# Designing an antibody against a mixed aromatic and charged surface on a phage adaptor

## The problem posed by the site

The target is a phage head-tail adaptor protein from Corynebacterium, of the kind that helps join a virus's DNA-filled head to its tail. The site brings together surfaces with different demands. Trp60, Trp84 and Ile87 offer greasy area, Gly85 and Gly86 offer backbone with no side chain to grip, and Glu5, Arg6, Arg80 and Asp82 carry charges that a binder must either pair or leave in water. A good partner has to satisfy all of these at once.

The binder is an antibody Fv. Its residues carry the prefix HC (heavy chain) or LC (light chain), and residues without a prefix belong to the target. Numbering runs sequentially along each chain, not by an antibody scheme. The structures and the rankings here are all computed estimates, and only experiment could confirm them.

Target sequence: MIFTERITILRARIVDGEYGGKEEDWTNPVEIPVTFPVSVQPVGSEETESAASHQVSDKWRVFSEPPNLIEELRPTDRVRVDTWGGIELDVAARPLHWRTEFLAHTECDLEVIRGARRN

Starting antibody, the first incumbent: VH: QVQLQESGGGLVQPRGSLKLSCAASGFTFSDYEMNWVRQAPGKGLEWVARIFNKKLDYATYYADSVRDRFTISRDDSQSMLYLQMNNLKTEDTGIYYCVRFDSDGGFDYWGQGTTLTVSS VL: DIQLTQSPSSLAVSAGEKVTMNCKSSQNGALGLIILLLSAWYRQKPGQSPKLLIYWLSNRYSGVPDRFTGSGSGTDFTLTISSVQAEDLAVYYCKQNLRNYTFGGGTKLEIK

This is the structural model for those sequences.
Amino acid sequence: MIFTERITILRARIVDGEYGGKEEDWTNPVEIPVTFPVSVQPVGSEETESAASHQVSDKWRVFSEPPNLIEELRPTDRVRVDTWGGIELDVAARPLHWRTEFLAHTECDLEVIRGARRN
Amino acid sequence: QVQLQESGGGLVQPRGSLKLSCAASGFTFSDYEMNWVRQAPGKGLEWVARIFNKKLDYATYYADSVRDRFTISRDDSQSMLYLQMNNLKTEDTGIYYCVRFDSDGGFDYWGQGTTLTVSS
Amino acid sequence: DIQLTQSPSSLAVSAGEKVTMNCKSSQNGALGLIILLLSAWYRQKPGQSPKLLIYWLSNRYSGVPDRFTGSGSGTDFTLTISSVQAEDLAVYYCKQNLRNYTFGGGTKLEIK
């Protein structure tokens, strides 16, 4: 696995809604740059792609380069892949932090944002 | 208005060195990823190198054709982008463009280019 | 590395005609989707620097006329000019943003 990508965590600001509740505001999200390389991989095997399937996976997984952990990442965040022209992906599940002595890292499932504007 | 102005091109012998500069104005230079793109005479466009802003630790990436020979750098205090080119080859001949990248638009602003000729 | 193959390499049309030019990525599957979604088109008029036309597959850059349309599916993406005008004489380049930037070889458009 090669760690060549750079990502930024995007976090909604919390603002007051018209009905007295709290709402997520994505117009100017908080940006938290991840200061180490990551790998962003499609969920599934390359063999699924080579089997001439015309199905397009919109599911991804990010892996931090050991021994780094993406401890700031939350389930409600988005991830911008800065090395992929800034494409934004939703965090799809709780980040998993593996704190093994030799291979500490974070794994997190991501999804392509379909039908929604990035901002 | 965004402006990018390249300089430092010229005639160089093979295995020579040259440093290109790009002066930026009209935007907050330190917020943007910057790039070099080149175009050989009568040929298409070729991306050369990218440098991220400070938030991404000024990370650099290079085309395979120039890796280990070229070094991209920036000076945010002076709004300058640089390309140090070493061990030049005749195939490095072309127009070199300073280019801004915006994630909401791509390569949205280009300089006018500066010409490098590598000839013996 | 990801290769973009443009076709045709050149064409000549009369003003008012519809033009479609193609760009094909060497990468399919899930990575191919990202390449498609991040694809862009640039126009380079004679003696000028390139200018952005289309970004993120189908979004027109500010000031780009409505006659320019980007689209695509799978590994193939296209630039369409619905009614070509004299000022559209240029070379057109596709580009992708996955990992390293790469450009297609260009399509030269001439107006008869």

In the starting model, the heavy chain covers the Arg6, Asp82 and Thr83 side of the site, while the light chain lies over Trp60, Trp84 and Ile87.

## The third loops, over Glu5 and the glycines

The first mutant carries LC Arg99Val, in CDR-L3. The arginine forms a salt bridge with Glu5, and its backbone hydrogen-bonds to the backbone of Thr83. The mutant ranks about level with the incumbent, which stays in place. Valine gives up the salt bridge but keeps the backbone pairing, so the charge pair probably adds little net benefit in this setting.

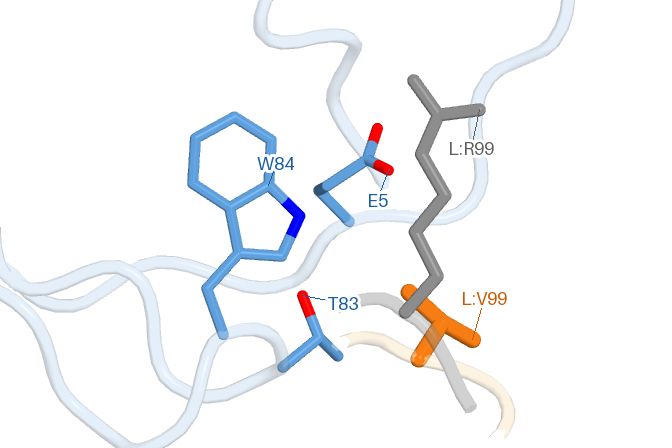
LC Arg99Val beside target residues Glu5, Thr83 and Trp84, with the old side chain in gray, the new one in orange and the target in blue. These views use one predicted model apiece and draw its polar contacts as dashes; the description keeps to bonds found in a majority of the models.

The next substitution is HC Ser103Tyr, in CDR-H3, where the small serine only grazes Gly85. Here the mutant ranks far better, a large predicted gain, and it becomes the incumbent. Tyr103 lies against Arg80, Asp82, Gly85 and Gly86 and hydrogen-bonds to Asp82. A likely reason is that a large aromatic ring with a polar hydroxyl can cover the glycines and still satisfy a charged neighbor.

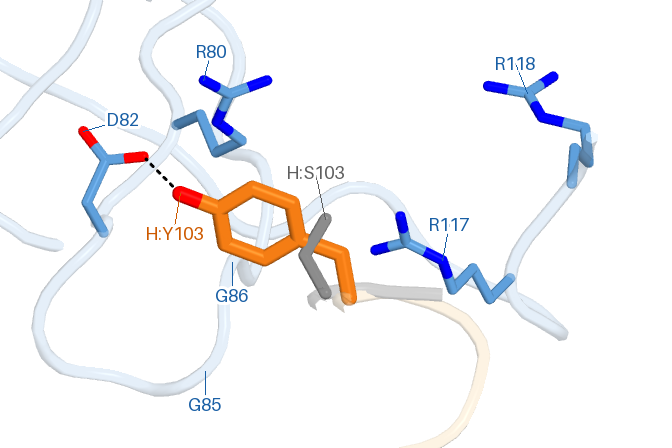
HC Ser103Tyr near target residues Arg80, Asp82, Gly85, Gly86, Arg117 and Arg118.

## CDR-H2 by Arg6 and Asp82, and CDR-L1 by Asp58

HC Leu56Thr/HC Asp104Trp changes two heavy-chain loops together. Leu56, in CDR-H2, rests on Asp82, and Asp104, in CDR-H3, forms a salt bridge with Arg117. The double mutant ranks far worse, and the incumbent is retained. Thr56 now contacts Arg6 instead, and Trp104 covers Arg117 and Asn119 without a charge to offer. Elsewhere, HC Tyr103 loses its contact with Asp82, and LC Trp56 loses Gly86 and Ile87. Swapping an acid for a neutral ring beside an arginine may contribute, but the pair cannot be split into separate effects.

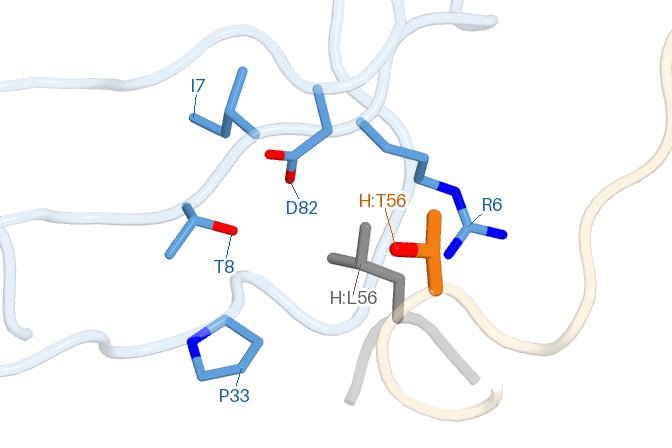
HC Leu56Thr with target residues Arg6, Ile7, Thr8, Pro33 and Asp82.

In CDR-L1, LC Leu33Lys replaces a leucine that lies against Val56. This mutant ranks better, a plain predicted gain, and is the new incumbent. Lys33 makes only light contact with Val56, Ser57 and Asp58, so packing does not account for the result. Attraction between the lysine's positive charge and nearby Asp58 is a reasonable inference.

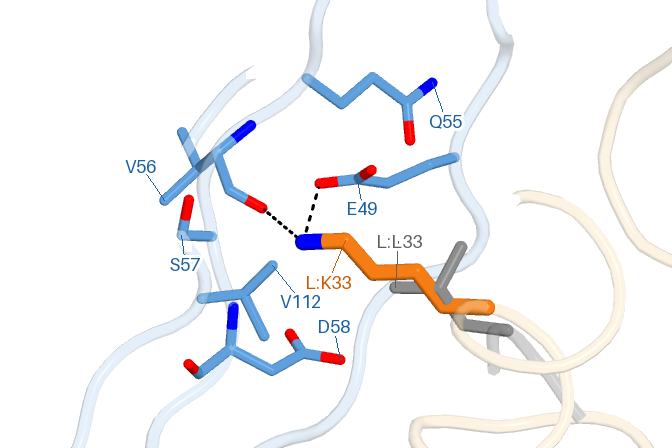
LC Leu33Lys near target residues Glu49, Gln55, Val56, Ser57, Asp58 and Val112.

HC Leu56Tyr/LC Arg99Val returns to two positions already seen. In the incumbent, Leu56 still rests on Asp82, and Arg99 still bridges to Glu5 and pairs with the Thr83 backbone. The predicted loss is large, and the incumbent stands. That is surprising on contacts alone: Tyr56 hydrogen-bonds to Thr8, Arg80 and Asp82 and touches Pro33, while Val99 keeps its backbone pairing. LC Asn97 even gains a backbone hydrogen bond with Gly85, although LC Ile34 gives up Trp84. The contacts do not explain the result. Because Arg99Val was nearly neutral alone in the earlier background, suspicion leans toward Tyr56 or the combination, without proof.

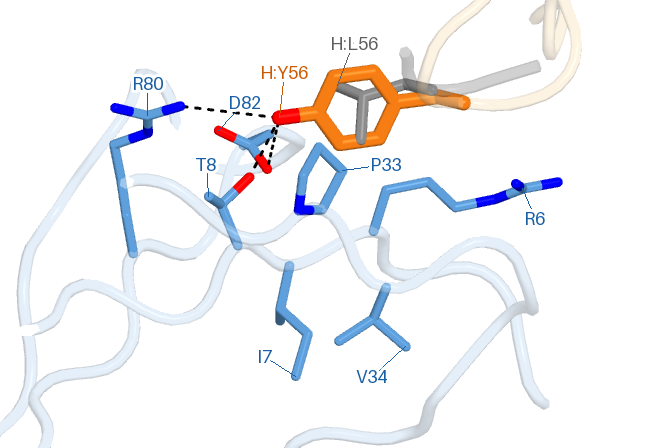
HC Leu56Tyr among target residues Arg6, Ile7, Thr8, Pro33, Val34, Arg80 and Asp82.

## The tips of CDR-H3 and CDR-L3

HC Tyr103Phe/LC Leu37Phe removes the hydroxyl from Tyr103, which contacts Arg80, Asp82, Gly85 and Gly86 and hydrogen-bonds to Asp82. It also enlarges Leu37, a CDR-L1 residue that just reaches Ile87. The double mutant ranks far worse, so nothing is carried forward. Phe103 keeps every packing contact but not the hydrogen bond, and Phe37 adds only a faint touch on Arg114. Losing the polar link to Asp82 is a plausible cause, though LC Leu37Phe may share the blame.

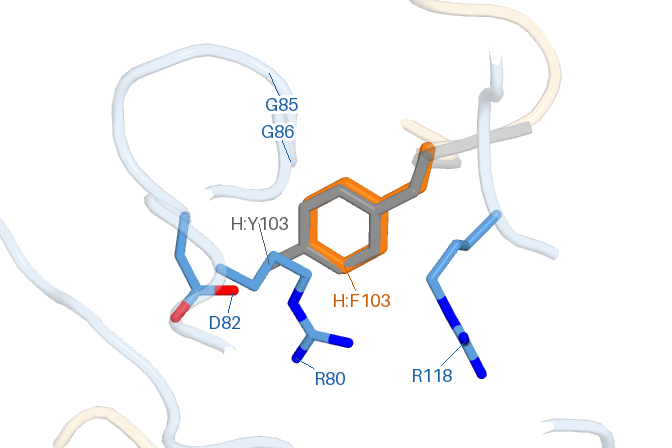
HC Tyr103Phe at target residues Arg80, Asp82, Gly85, Gly86 and Arg118.

HC Tyr103Trp tests a bigger aromatic at the same place, alone. It ranks worse than the incumbent, which remains. Trp103 contacts only Arg80, losing both glycines and Asp82, and HC Lys55 no longer touches Pro33. The larger side chain probably does not fit the space that tyrosine fills.

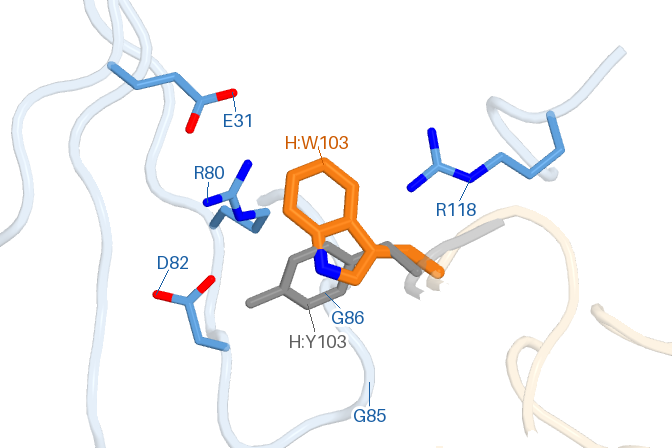
HC Tyr103Trp near target residues Glu31, Arg80, Asp82, Gly85, Gly86 and Arg118.

LC Arg99Gly strips the side chain from position 99, and with it the reach to Glu5. The ranking hardly moves, and the incumbent is kept. Gly99 retains the backbone pairing with Thr83, while HC Ala59 loses its contact with Arg6. As with valine, the likely reading is that the arginine side chain is dispensable here.

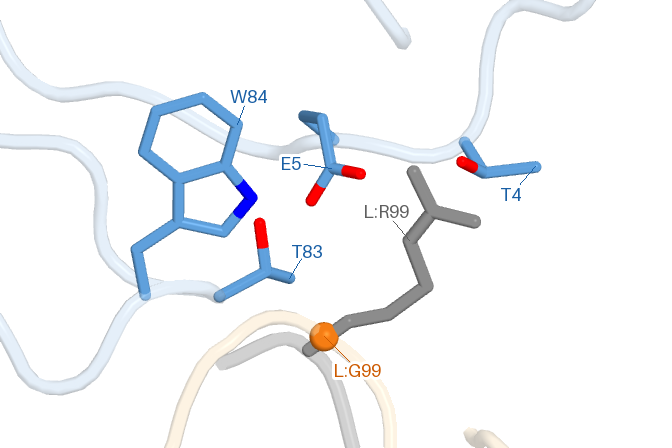
LC Arg99Gly beside target residues Thr4, Glu5, Thr83 and Trp84.

## CDR-H2 from Thr35 to Thr83

HC Asp57Val removes a charge from CDR-H2. The starting model pairs Asp57 with Arg6, but in the incumbent's model the residue merely skims Thr35. The mutant comes out about even, and the incumbent does not change. Val57 settles against Thr35, and this modest hydrophobic contact may offset the lost charge.

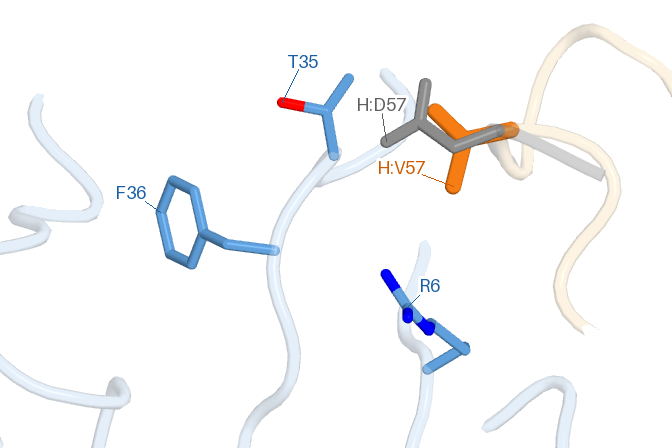
HC Asp57Val with target residues Arg6, Thr35 and Phe36.

HC Lys55Met/LC Leu38Met places a methionine in each chain. Lys55 rests on Pro33, and Leu38, in CDR-L1, covers Trp84, Gly85 and Ile87. Once more the ranking is about equal, and the incumbent holds. Met55 still contacts Pro33, whereas Met38 keeps Gly85 and Ile87 but loses Trp84. LC Asn97 gains Gly85, while HC Ala59 loses Arg6, LC Leu31 loses Trp84 and LC Trp56 loses Gly86. Methionine is flexible and greasy enough to stand in for either residue, which may be why so little changes, though opposing effects could also cancel.

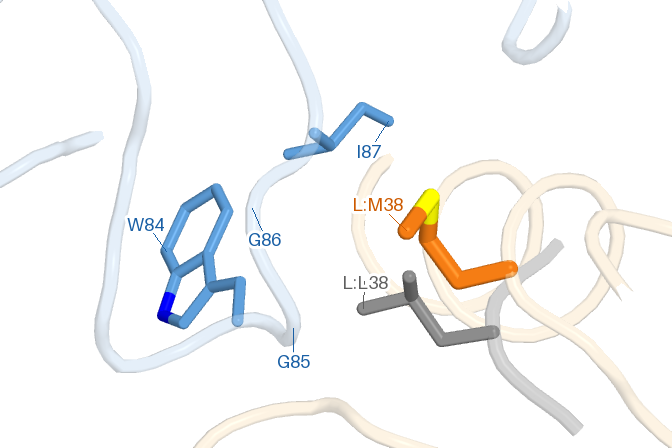
LC Leu38Met against target residues Trp84, Gly85, Gly86 and Ile87.

HC Phe52Glu puts an acid where a phenylalanine lies over Asp82 and Thr83. The mutant ranks far worse and is set aside. Glu52 only brushes the same two residues, and a new hydrogen bond from HC Arg50 to the backbone of Asp82 does not make up the difference. The likely cause is the loss of an aromatic surface, with a negative charge now placed near another one.

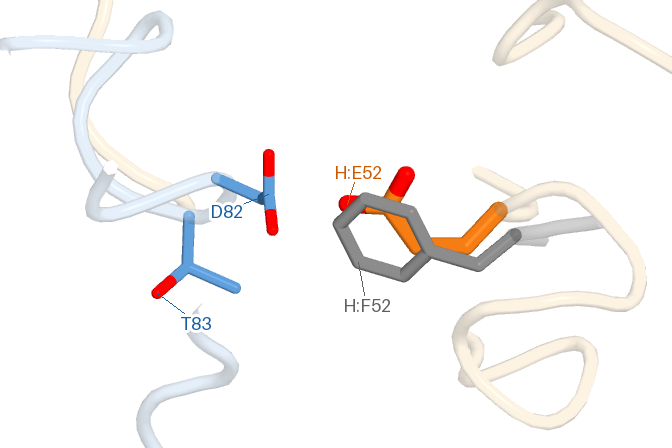
HC Phe52Glu near target residues Asp82 and Thr83.

## Both chains revisited

HC Tyr103Asp/LC Arg99Asn alters both third loops. Tyr103 supplies the contacts with Arg80, Asp82 and the glycines, and Arg99 supplies the Glu5 salt bridge and the Thr83 backbone pairing. The pair ranks worse, leaving the incumbent as it was. Asp103 forms a salt bridge with Arg117 but abandons all of tyrosine's contacts. Asn99 hydrogen-bonds to Glu5, Thr83 and Trp84 and keeps the backbone pairing, while HC Ala59 loses Arg6 and LC Trp56 loses Gly86. One new charge pair probably cannot replace the broad coverage of tyrosine, although the two effects are not separated.

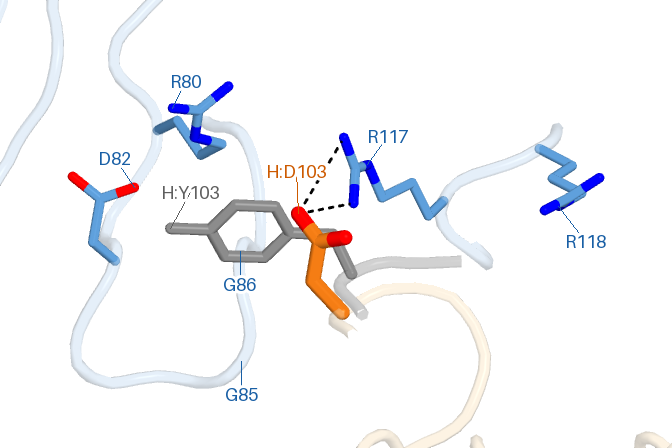
HC Tyr103Asp near target residues Arg80, Asp82, Gly85, Gly86, Arg117 and Arg118.

HC Leu56Phe swaps one hydrophobic residue for a larger one over Asp82. It ranks about the same, and the incumbent persists. Phe56 spreads across Arg6, Ile7, Pro33 and Asp82, at the cost of HC Ala59's contact with Arg6. The added contacts bring no predicted gain, and the model does not show why.

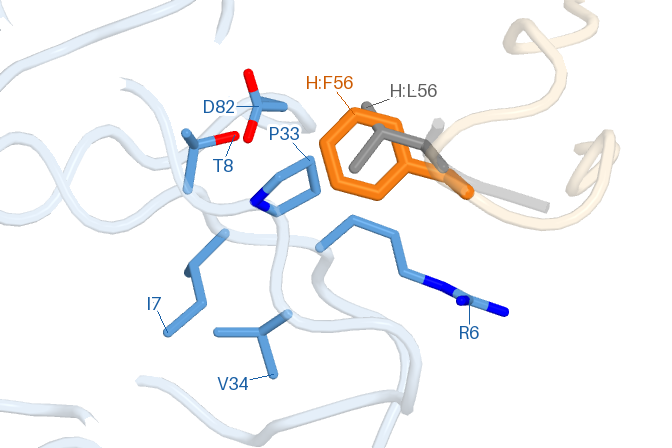
HC Leu56Phe among target residues Arg6, Ile7, Thr8, Pro33, Val34 and Asp82.

LC Leu31Tyr/LC Arg99Thr works entirely in the light chain. Leu31, in CDR-L1, lies against Trp60 and Trp84, and Arg99 holds its usual salt bridge and backbone pairing. The double mutant ranks better, a plain predicted gain, and replaces the incumbent. Tyr31 keeps both tryptophans, adds Pro42 and hydrogen-bonds to the backbone of Val40. Thr99 hydrogen-bonds to Glu5 and Trp84 and retains the Thr83 pairing. Tyrosine suits a surface that is both aromatic and polar, but the gain belongs to the pair, since neither substitution is tested alone here.

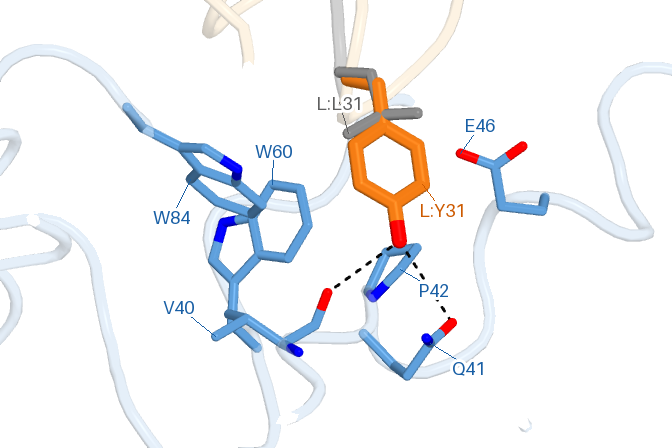
LC Leu31Tyr beside target residues Val40, Gln41, Pro42, Glu46, Trp60 and Trp84.

## The complete interface

The last mutant is the best design overall, and its predicted improvement over the starting antibody is large. It differs from the start by HC Ser103Tyr, LC Leu33Lys, LC Leu31Tyr and LC Arg99Thr. In its model, Lys33 forms a salt bridge with Asp58, and HC Asp57 again pairs with Arg6.

Final design: VH: QVQLQESGGGLVQPRGSLKLSCAASGFTFSDYEMNWVRQAPGKGLEWVARIFNKKLDYATYYADSVRDRFTISRDDSQSMLYLQMNNLKTEDTGIYYCVRFDYDGGFDYWGQGTTLTVSS VL: DIQLTQSPSSLAVSAGEKVTMNCKSSQNGAYGKIILLLSAWYRQKPGQSPKLLIYWLSNRYSGVPDRFTGSGSGTDFTLTISSVQAEDLAVYYCKQNLTNYTFGGGTKLEIK

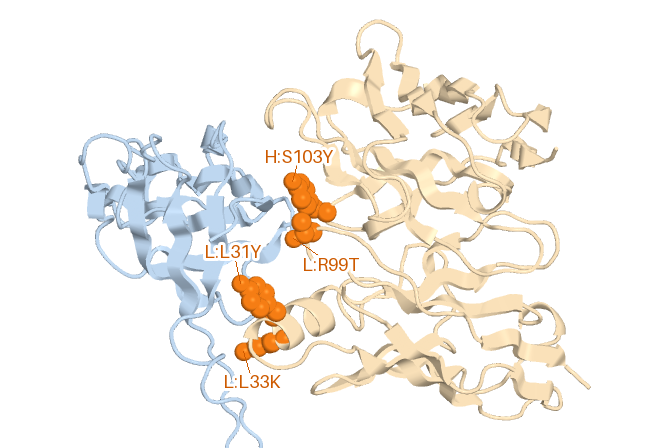
The whole final complex, with the target in pale blue, the binder in pale orange and the side chains that differ from the start as orange spheres.

## What this target wants from a binder

The predictions favor tyrosine at HC 103 above all. It covers Arg80, Gly85 and Gly86 while hydrogen-bonding to Asp82. Tryptophan alone ranks worse there, and phenylalanine and aspartate each appear in losing pairs. HC 52 favors an aromatic residue over Asp82 and Thr83, and an acid there is best avoided.

At HC 56, leucine serves well and phenylalanine matches it. Threonine and tyrosine both occur in heavily losing pairs, so they are doubtful choices rather than proven faults. HC Asp104 is worth keeping near Arg117 for a similar reason, since its only replacement also comes in a losing pair.

In the light chain, position 33 favors a positive charge near Asp58. Position 31 appears to suit tyrosine against Trp60 and Trp84, with the caveat that it arrives together with Thr99. Position 99 tolerates the loss of its arginine, as valine and glycine show, and its backbone pairing with Thr83 survives every substitution tried. A small polar residue such as threonine is a reasonable choice there, though its own contribution remains unknown.

The broader lesson is that counting contacts is not enough. The predictions favor side chains that match the greasy and the charged parts of this surface together, and they penalize some substitutions that appear, on paper, to gain hydrogen bonds.